User: The target is a DNA alkylation repair enzyme from Vibrio.

Target sequence: MHDWSLEVKQALEPLKNNDNAIFMKAYMRDQYAFYGIQSGPRRDALKTLFSKQHLPKLDELADIVDELWSLPQREYQLVAVDLLIKQKKVLPESFLHHVERWIRQSHGGTQ

Starting minibinder: SEEEEEAAEALEAALDLLREALVGVYDEIKRKIEAGDFNPDRDDPLEKSRRLREDALGVLPDFWERRARRQ

Predicted complex (target, then binder):
Amino acid sequence: MHDWSLEVKQALEPLKNNDNAIFMKAYMRDQYAFYGIQSGPRRDALKTLFSKQHLPKLDELADIVDELWSLPQREYQLVAVDLLIKQKKVLPESFLHHVERWIRQSHGGTQ
Amino acid sequence: SEEEEEAAEALEAALDLLREALVGVYDEIKRKIEAGDFNPDRDDPLEKSRRLREDALGVLPDFWERRARRQ
């Protein structure tokens, strides 16, 4: 697992909110797993990782997104999409195939 | 170049829809729960997310078809 993906896990794991996770899982009809993280704390915990000097290299980006996409909690796919949006102006054309794959892949609710 | 701009536009459009399908829906649900405004009879976040993902997929085939016709 790339260091960036591991640092995301380390940042989000302590922010788990069990009551929110139960509530959100029920609202999504048990299709996904959640940490239930509050929006403010999530943004604050990831602020350094999303700074320019800490963003992953472009040639590691698809692998990092794949790693986050494979994790059970929905918040990881949210981070992956935020990362892609952060880099959207510099993505090579080959990312059209990656983005299509990620859209077709369901996570958290499927095995 | 024109082809590079088209690819960038398609990526941006698909990613914006995917962001809305995942991040936007997640944040909307949390906001409604915190405000006590969520109604499971009216609110269907799974369907909203699915519809937005289908919209994102629709952007990509149109791009590939247009690229092929210019060749």
């Amino acid at each position: 697992m790339h260091d960036w993906s591991l640092e995301v896990k380390q940042a989000l794991e302590p922010l788990k909110n069990n009551d929110n996770a139960i509530f959100m899982k029920a609202y999504m009809r048990d299709q996904y797993a959640f940490y239930g993280i509050q929006s403010g704390p999530r943004r604050d915990a990831l602020k350094t990782l999303f700074s320019k000097q800490h963003l992953p290299k472009l040639d590691e980006l698809a692998d990092i997104v794949d790693e986050l996409w494979s994790l059970p909690q929905r918040e990881y796919q949210l981070v992956a999409v935020d990362l892609l949006i952060k880099q959207k102006k510099v993505l090579p054309e080959s990312f059209l195939h990656h983005v299509e794959r990620w859209i077709r892949q369901s996570h958290g609710g499927t095995q | 170049s024109e082809e590079e701009e088209e690819a960038a536009e398609a990526l941006e459009a698909a990613l914006d829809l995917l962001r809305e399908a995942l991040v936007g829906v997640y944040d909307e649900i949390k906001r409604k729960i915190e405000a006590g405004d969520f109604n499971p009879d009216r609110d269907d976040p799974l369907e909203k997310s699915r519809r937005l993902r289908e919209d994102a997929l629709g952007v990509l085939p149109d791009f590939w078809e247009r690229r092929a016709r210019r060749q």

Advisor: Every structure and outcome here comes from computational prediction, with nothing measured in an experiment.

User: The first trial is p.Trp64Phe in the binder's second helix, where tryptophan rests on target Leu96 and His97. What happens?

Advisor: Predicted binding is essentially unchanged, so the starting design remains the incumbent, the best so far. Phenylalanine keeps Leu96 but loses His97, suggesting that the larger ring is dispensable.

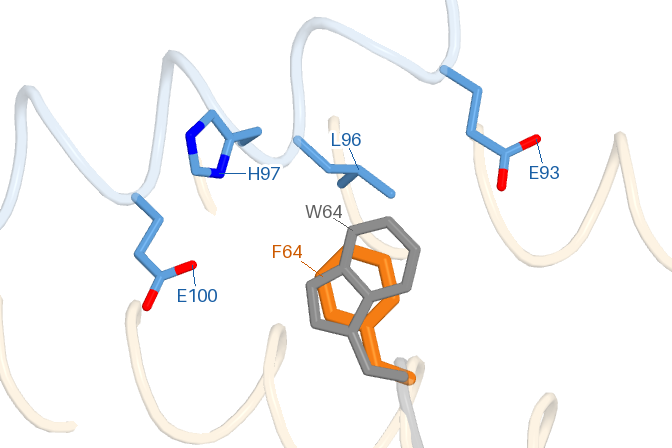
p.Trp64Phe near target Leu96 and His97, with the old side chain gray, the new one orange and target residues blue. Each close-up shows one of several predicted models, with close polar atoms joined by dashes; the description keeps to bonds found in a majority of the models.

User: What about p.Ala14Arg in the first helix? The alanine only grazes target Val99.

Advisor: The calculation strongly disfavors it, and no reliable bound arrangement emerges. A long, charged side chain probably cannot fit beside this hydrophobic surface.

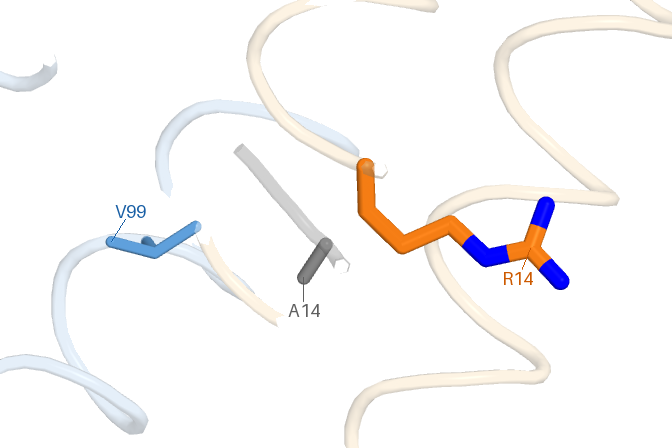
p.Ala14Arg beside target Val99.

User: And p.Trp64Arg, again replacing the ring on target Leu96 and His97?

Advisor: The calculation is indifferent, and the incumbent stays. Arginine makes no lasting target contact, and binder Arg67 loses its salt bridge to target Glu93. New packing by binder Ala7 and Leu57 may compensate.

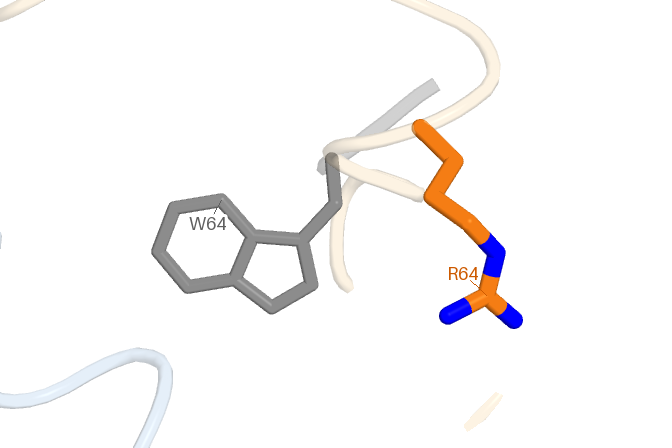
p.Trp64Arg with the old binder laid onto the new pose and no target residue close enough to draw.

User: Next is p.Arg19Met/p.Lys30Arg. Arg19 lies against target Val81 and Ile85 and forms a salt bridge with Asp82, while Lys30 touches target Met24.

Advisor: Predicted binding is weaker. Met19 keeps those neighbors but cannot form the salt bridge, and Arg30 merely brushes target Gln38. Binder Tyr26 also loses its hydrogen bond to target Glu75. These losses could explain the decline, but neither mutation can be singled out.

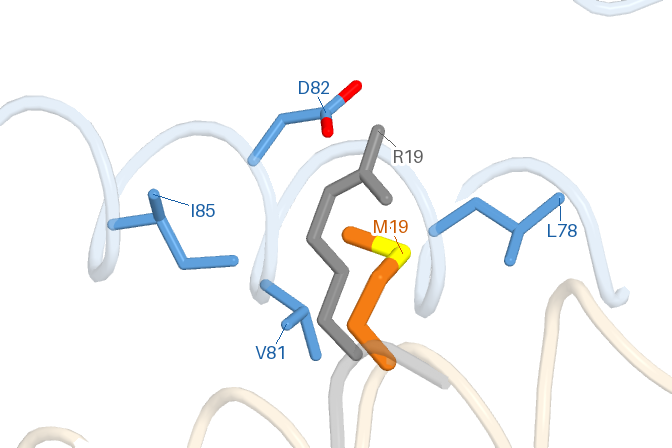
p.Arg19Met among target Leu78, Val81, Asp82 and Ile85.

User: How does p.Glu12Asp/p.Ile33Leu fare? Glu12 forms salt bridges with target Lys88 and Lys89, and Ile33 sits on target Phe23.

Advisor: It comes out level in the calculation and is not kept. The shorter Asp12 pairs only with Lys88, while Leu33 retains Phe23 and adds target Asn20. Both mutations preserve the local chemistry, which may explain the tolerance.

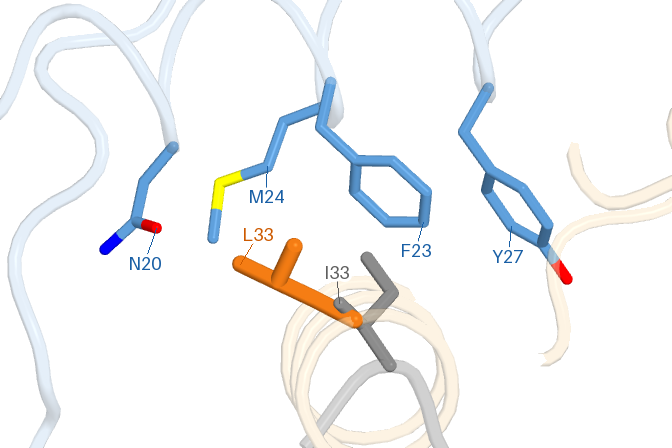
p.Ile33Leu near target Asn20, Phe23, Met24 and Tyr27.

User: Consider p.Pro45Val/p.Trp64Arg. Pro45, early in the second helix, touches target Met28, and Trp64 covers target Leu96 and His97.

Advisor: This pair is disfavored by the calculation. Val45 contacts target Tyr27 and Met28, and Arg64 forms a salt bridge with target Glu100, but binder Leu46 loses target Tyr32. Since p.Trp64Arg alone is neutral, suspicion falls on the valine or the combination. Proline may help shape the start of this helix.

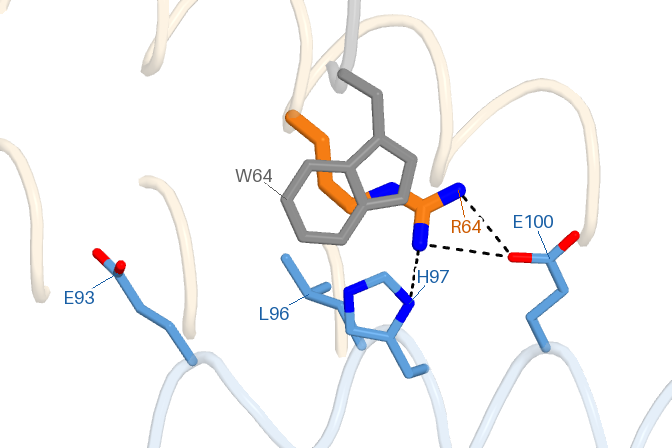
p.Trp64Arg near target Glu93, Leu96, His97 and Glu100.

User: What does p.Leu18Lys do? This first-helix leucine nestles against target Val81 and Ile103.

Advisor: Predicted binding is much weaker, and the binder has no dependable placement. The likely cause is the cost of burying a charge between hydrophobic side chains.

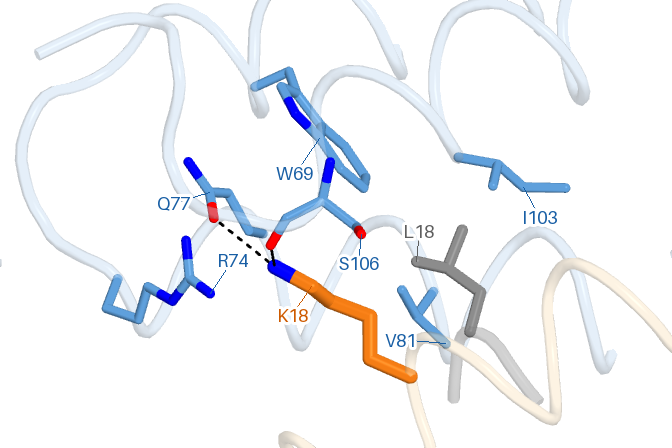
p.Leu18Lys amid target Trp69, Val81 and Ile103.

User: Now take p.Val23Ile/p.Leu46Tyr. Val23 touches target Leu78, and Leu46 lies along the target loop region at Met28, Arg29, Gln31 and Tyr32.

Advisor: The calculation favors it, and it becomes the incumbent. Ile23 only skims target Ser39 and Arg42, while Tyr46 keeps all of leucine's partners. Binder Leu15 gains target Ile85, and binder Arg53 gains a hydrogen bond to target Tyr32. A broad ring with a hydroxyl plausibly suits this partly polar loop, though the trial cannot divide the credit.

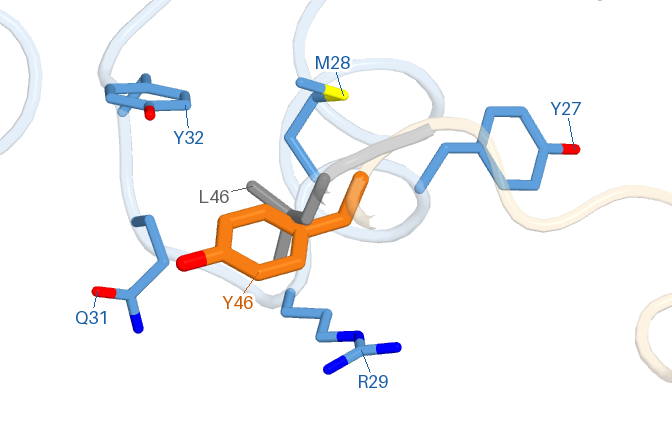
p.Leu46Tyr against target Met28, Arg29, Gln31 and Tyr32.

User: What follows from p.Leu22Gln? In the incumbent, this first-helix leucine contacts target Arg74, Gln77, Leu78 and Val81.

Advisor: Predicted binding becomes far weaker. Glutamine holds on to Leu78 alone, and binder Tyr26 and Tyr46 lose packing on target Glu75 and Tyr32, respectively. A polar amide seems a poor filler for this sheltered site.

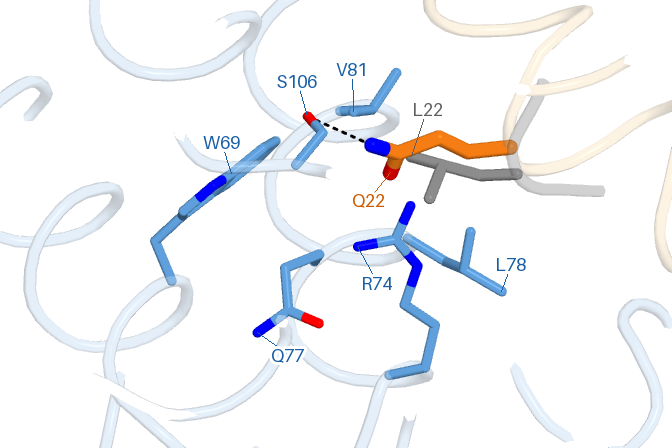
p.Leu22Gln among target Arg74, Gln77, Leu78 and Val81.

User: And p.Tyr46Leu/p.Arg53Lys? Tyr46 spans target Met28, Arg29, Gln31 and Tyr32. Arg53 hydrogen-bonds to that Tyr32 and sits near the like charge of target Arg74.

Advisor: The pair is disfavored by the calculation. Leu46 loses Met28. Lys53 keeps the Tyr32 bond and adds hydrogen bonds to target Ser106, still close to Arg74. Reduced coverage at position 46 is a plausible cause, but lysine may contribute.

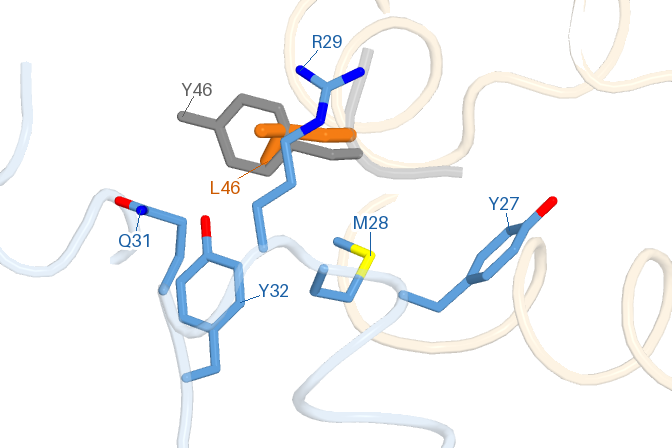
p.Tyr46Leu beside target Met28, Arg29, Gln31 and Tyr32.

User: What about p.Tyr46Ile alone, replacing the ring on target Met28, Arg29, Gln31 and Tyr32?

Advisor: The calculation disfavors it heavily. Isoleucine reaches only Met28, and binder Arg53 loses its bond to Tyr32. Hydrophobicity alone appears insufficient: a side chain branched next to the backbone probably lacks the shape and reach to cover the loop.

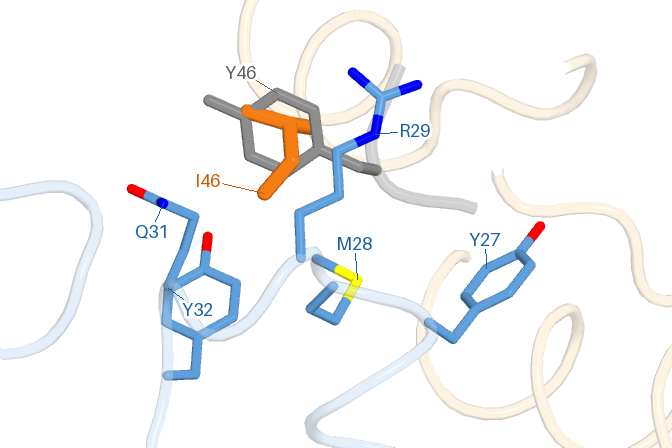
p.Tyr46Ile beside target Met28, Arg29, Gln31 and Tyr32.

User: Next is p.Lys30Met in the first helix. The lysine now leans on target Gln38.

Advisor: Predicted binding is stronger, making this the new incumbent. Methionine touches both Gln38 and target Met24, and hydrogen bonds appear from binder Glu34 to Gln38 and from binder Arg53 to target Ser106. A flexible, uncharged chain probably settles against Met24 more readily than a charged one, consistent with the earlier Arg30 missing that residue.

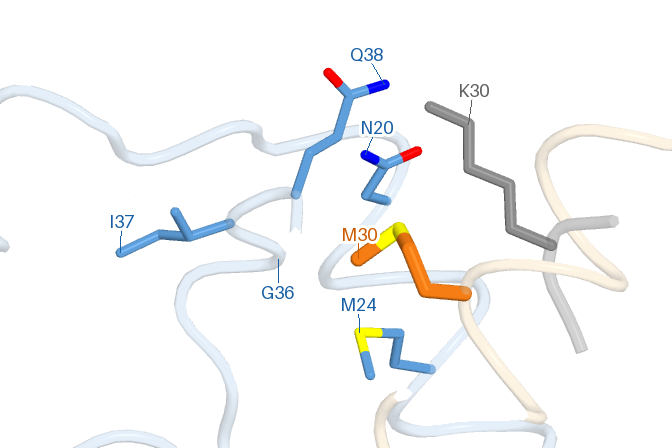
p.Lys30Met near target Met24 and Gln38.

User: How about p.Asp37Glu, in the loop between the binder's helices? The aspartate has no persistent target contact.

Advisor: Predicted binding holds steady, and the incumbent stands. Glu37 makes a backbone hydrogen bond to target Tyr27, while binder Arg53 loses its bond to target Ser106. The acidic side chain itself seems to contribute little.

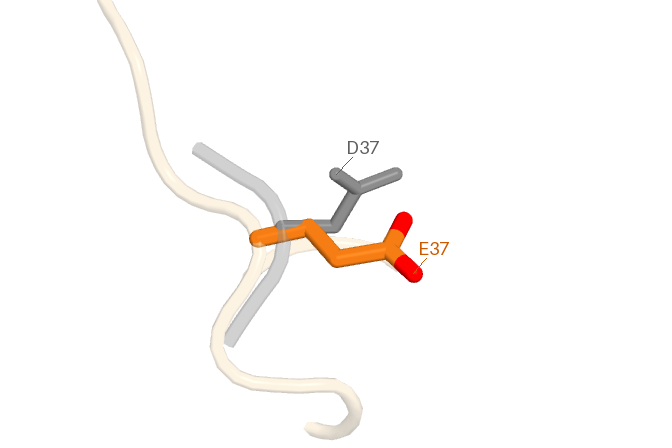
p.Asp37Glu, with no target residue close enough to draw.

User: What happens with p.Arg53Ala? The arginine hydrogen-bonds to target Tyr32 and Ser106, close to target Arg74.

Advisor: The calculation sees no real difference, so it is not adopted. Alanine touches only target His107. Relief from repulsion by Arg74 may offset the lost hydrogen bonds, or those bonds may simply be worth little.

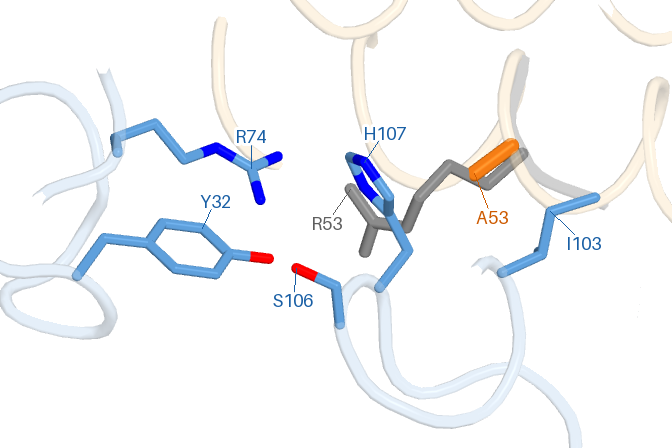
p.Arg53Ala near target Tyr32, Arg74, Ser106 and His107.

User: And p.Glu34Asp, late in the first helix, where glutamate hydrogen-bonds to target Gln38?

Advisor: Predicted binding is about the same, leaving the incumbent in place. Aspartate keeps the bond, so either length apparently serves. Binder Arg53 loses its bonds to target Tyr32 and Ser106, again without evident cost.

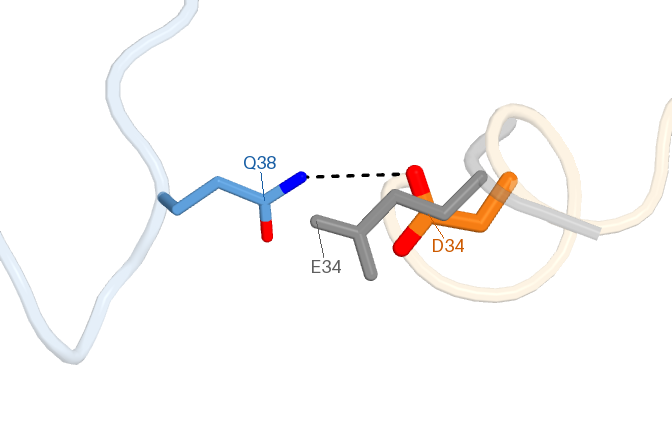
p.Glu34Asp beside target Gln38.

User: Consider p.Arg53Trp/p.Trp64Phe. Arg53 bonds to target Tyr32 and Ser106, while Trp64 rests on target Leu96 and His97 and now hydrogen-bonds to Glu100.

Advisor: The calculation scores a tie, and the incumbent remains. Trp53 lies against target Trp69, Ile103, Ser106 and His107 and hydrogen-bonds to the Ile103 backbone. Phe64 touches Leu96, His97 and Glu100 without the hydrogen bond. The added packing brings no net gain, in keeping with both positions being permissive.

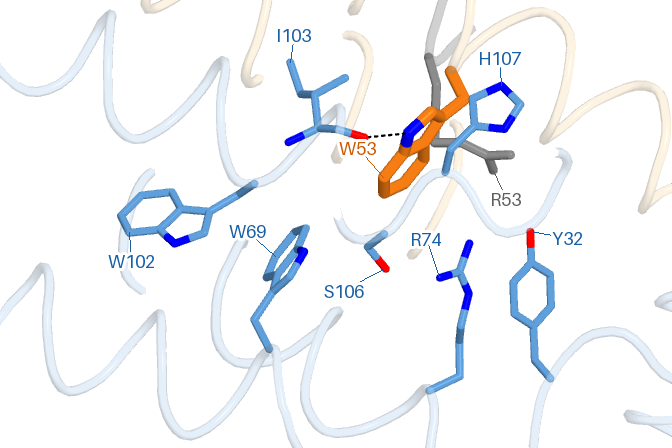
p.Arg53Trp among target Trp69, Ile103, Ser106 and His107.

User: What about p.Lys32Arg/p.Arg50Pro? Lys32 just brushes target Tyr27, and Arg50, within the second helix, has no stable target contact.

Advisor: Predicted binding is weaker, and the pair is dropped. Arg32 gains a hydrogen bond to Tyr27, and Pro50 makes no lasting contact. Binder Leu22 shifts from target Gln77 and Leu78 toward Trp69. Proline may distort the helix and disturb packing, though neither mutation is tested alone.

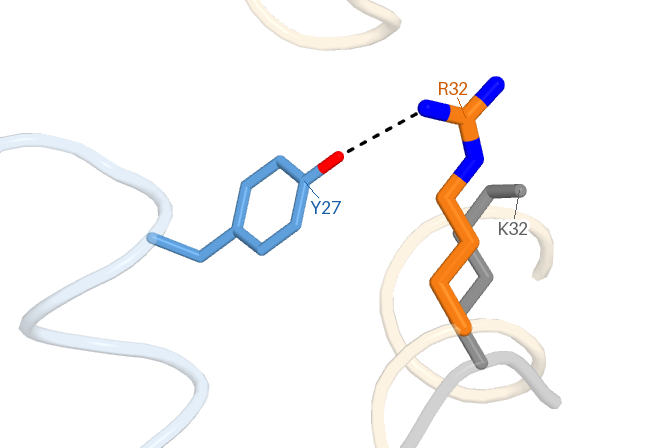
p.Lys32Arg beside target Tyr27.

User: Which design comes out best overall?

Advisor: The incumbent carrying p.Val23Ile/p.Lys30Met/p.Leu46Tyr. Its predicted binding is much stronger than that of the starting design, and its interface is modelled with confidence.

Final sequence: SEEEEEAAEALEAALDLLREALIGVYDEIMRKIEAGDFNPDRDDPYEKSRRLREDALGVLPDFWERRARRQ

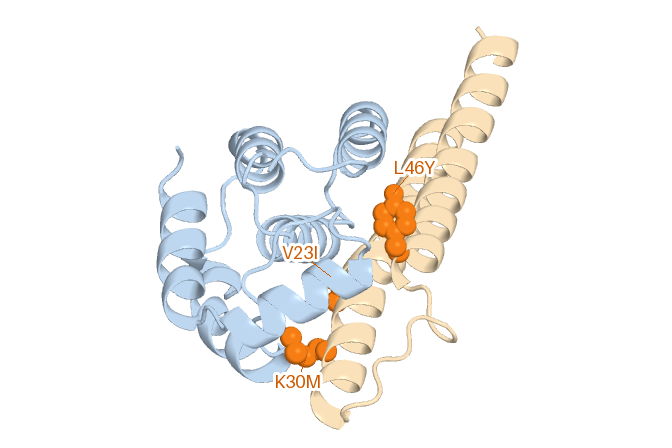
The whole final complex, with the target pale blue, the binder pale orange and side chains that differ from the start as orange spheres.

User: What does this target want from a binder?

Advisor: The predictions favor a hydrophobic face on the first helix, with binder Leu18 against target Val81 and Ile103, binder Leu22 against target Leu78, and a small residue at position 14. They also favor tyrosine at binder position 46, covering the target loop around Arg29 and Tyr32, and methionine at 30, reaching target Met24. Ile23 lies on target Leu78 and Val81 in the final model, but its own benefit is unresolved.

Other modelled contacts are never tested by mutation. Binder Leu11, Leu15, Leu57 and Leu60 extend the hydrophobic surface, binder Tyr26 hydrogen-bonds to target Glu75 and the Ile37 backbone, and binder Asp27 forms salt bridges with target Arg42 and Arg43.

Binder positions 53 and 64 accept quite different side chains, and 34 and 37 take either acidic residue. The calculations argue against arginine at 14, lysine at 18, glutamine at 22 and isoleucine at 46, and less certainly against replacing Pro45 or putting proline inside the second helix. Overall, they favor well-fitted, uncharged packing over extra hydrogen bonds at the margins.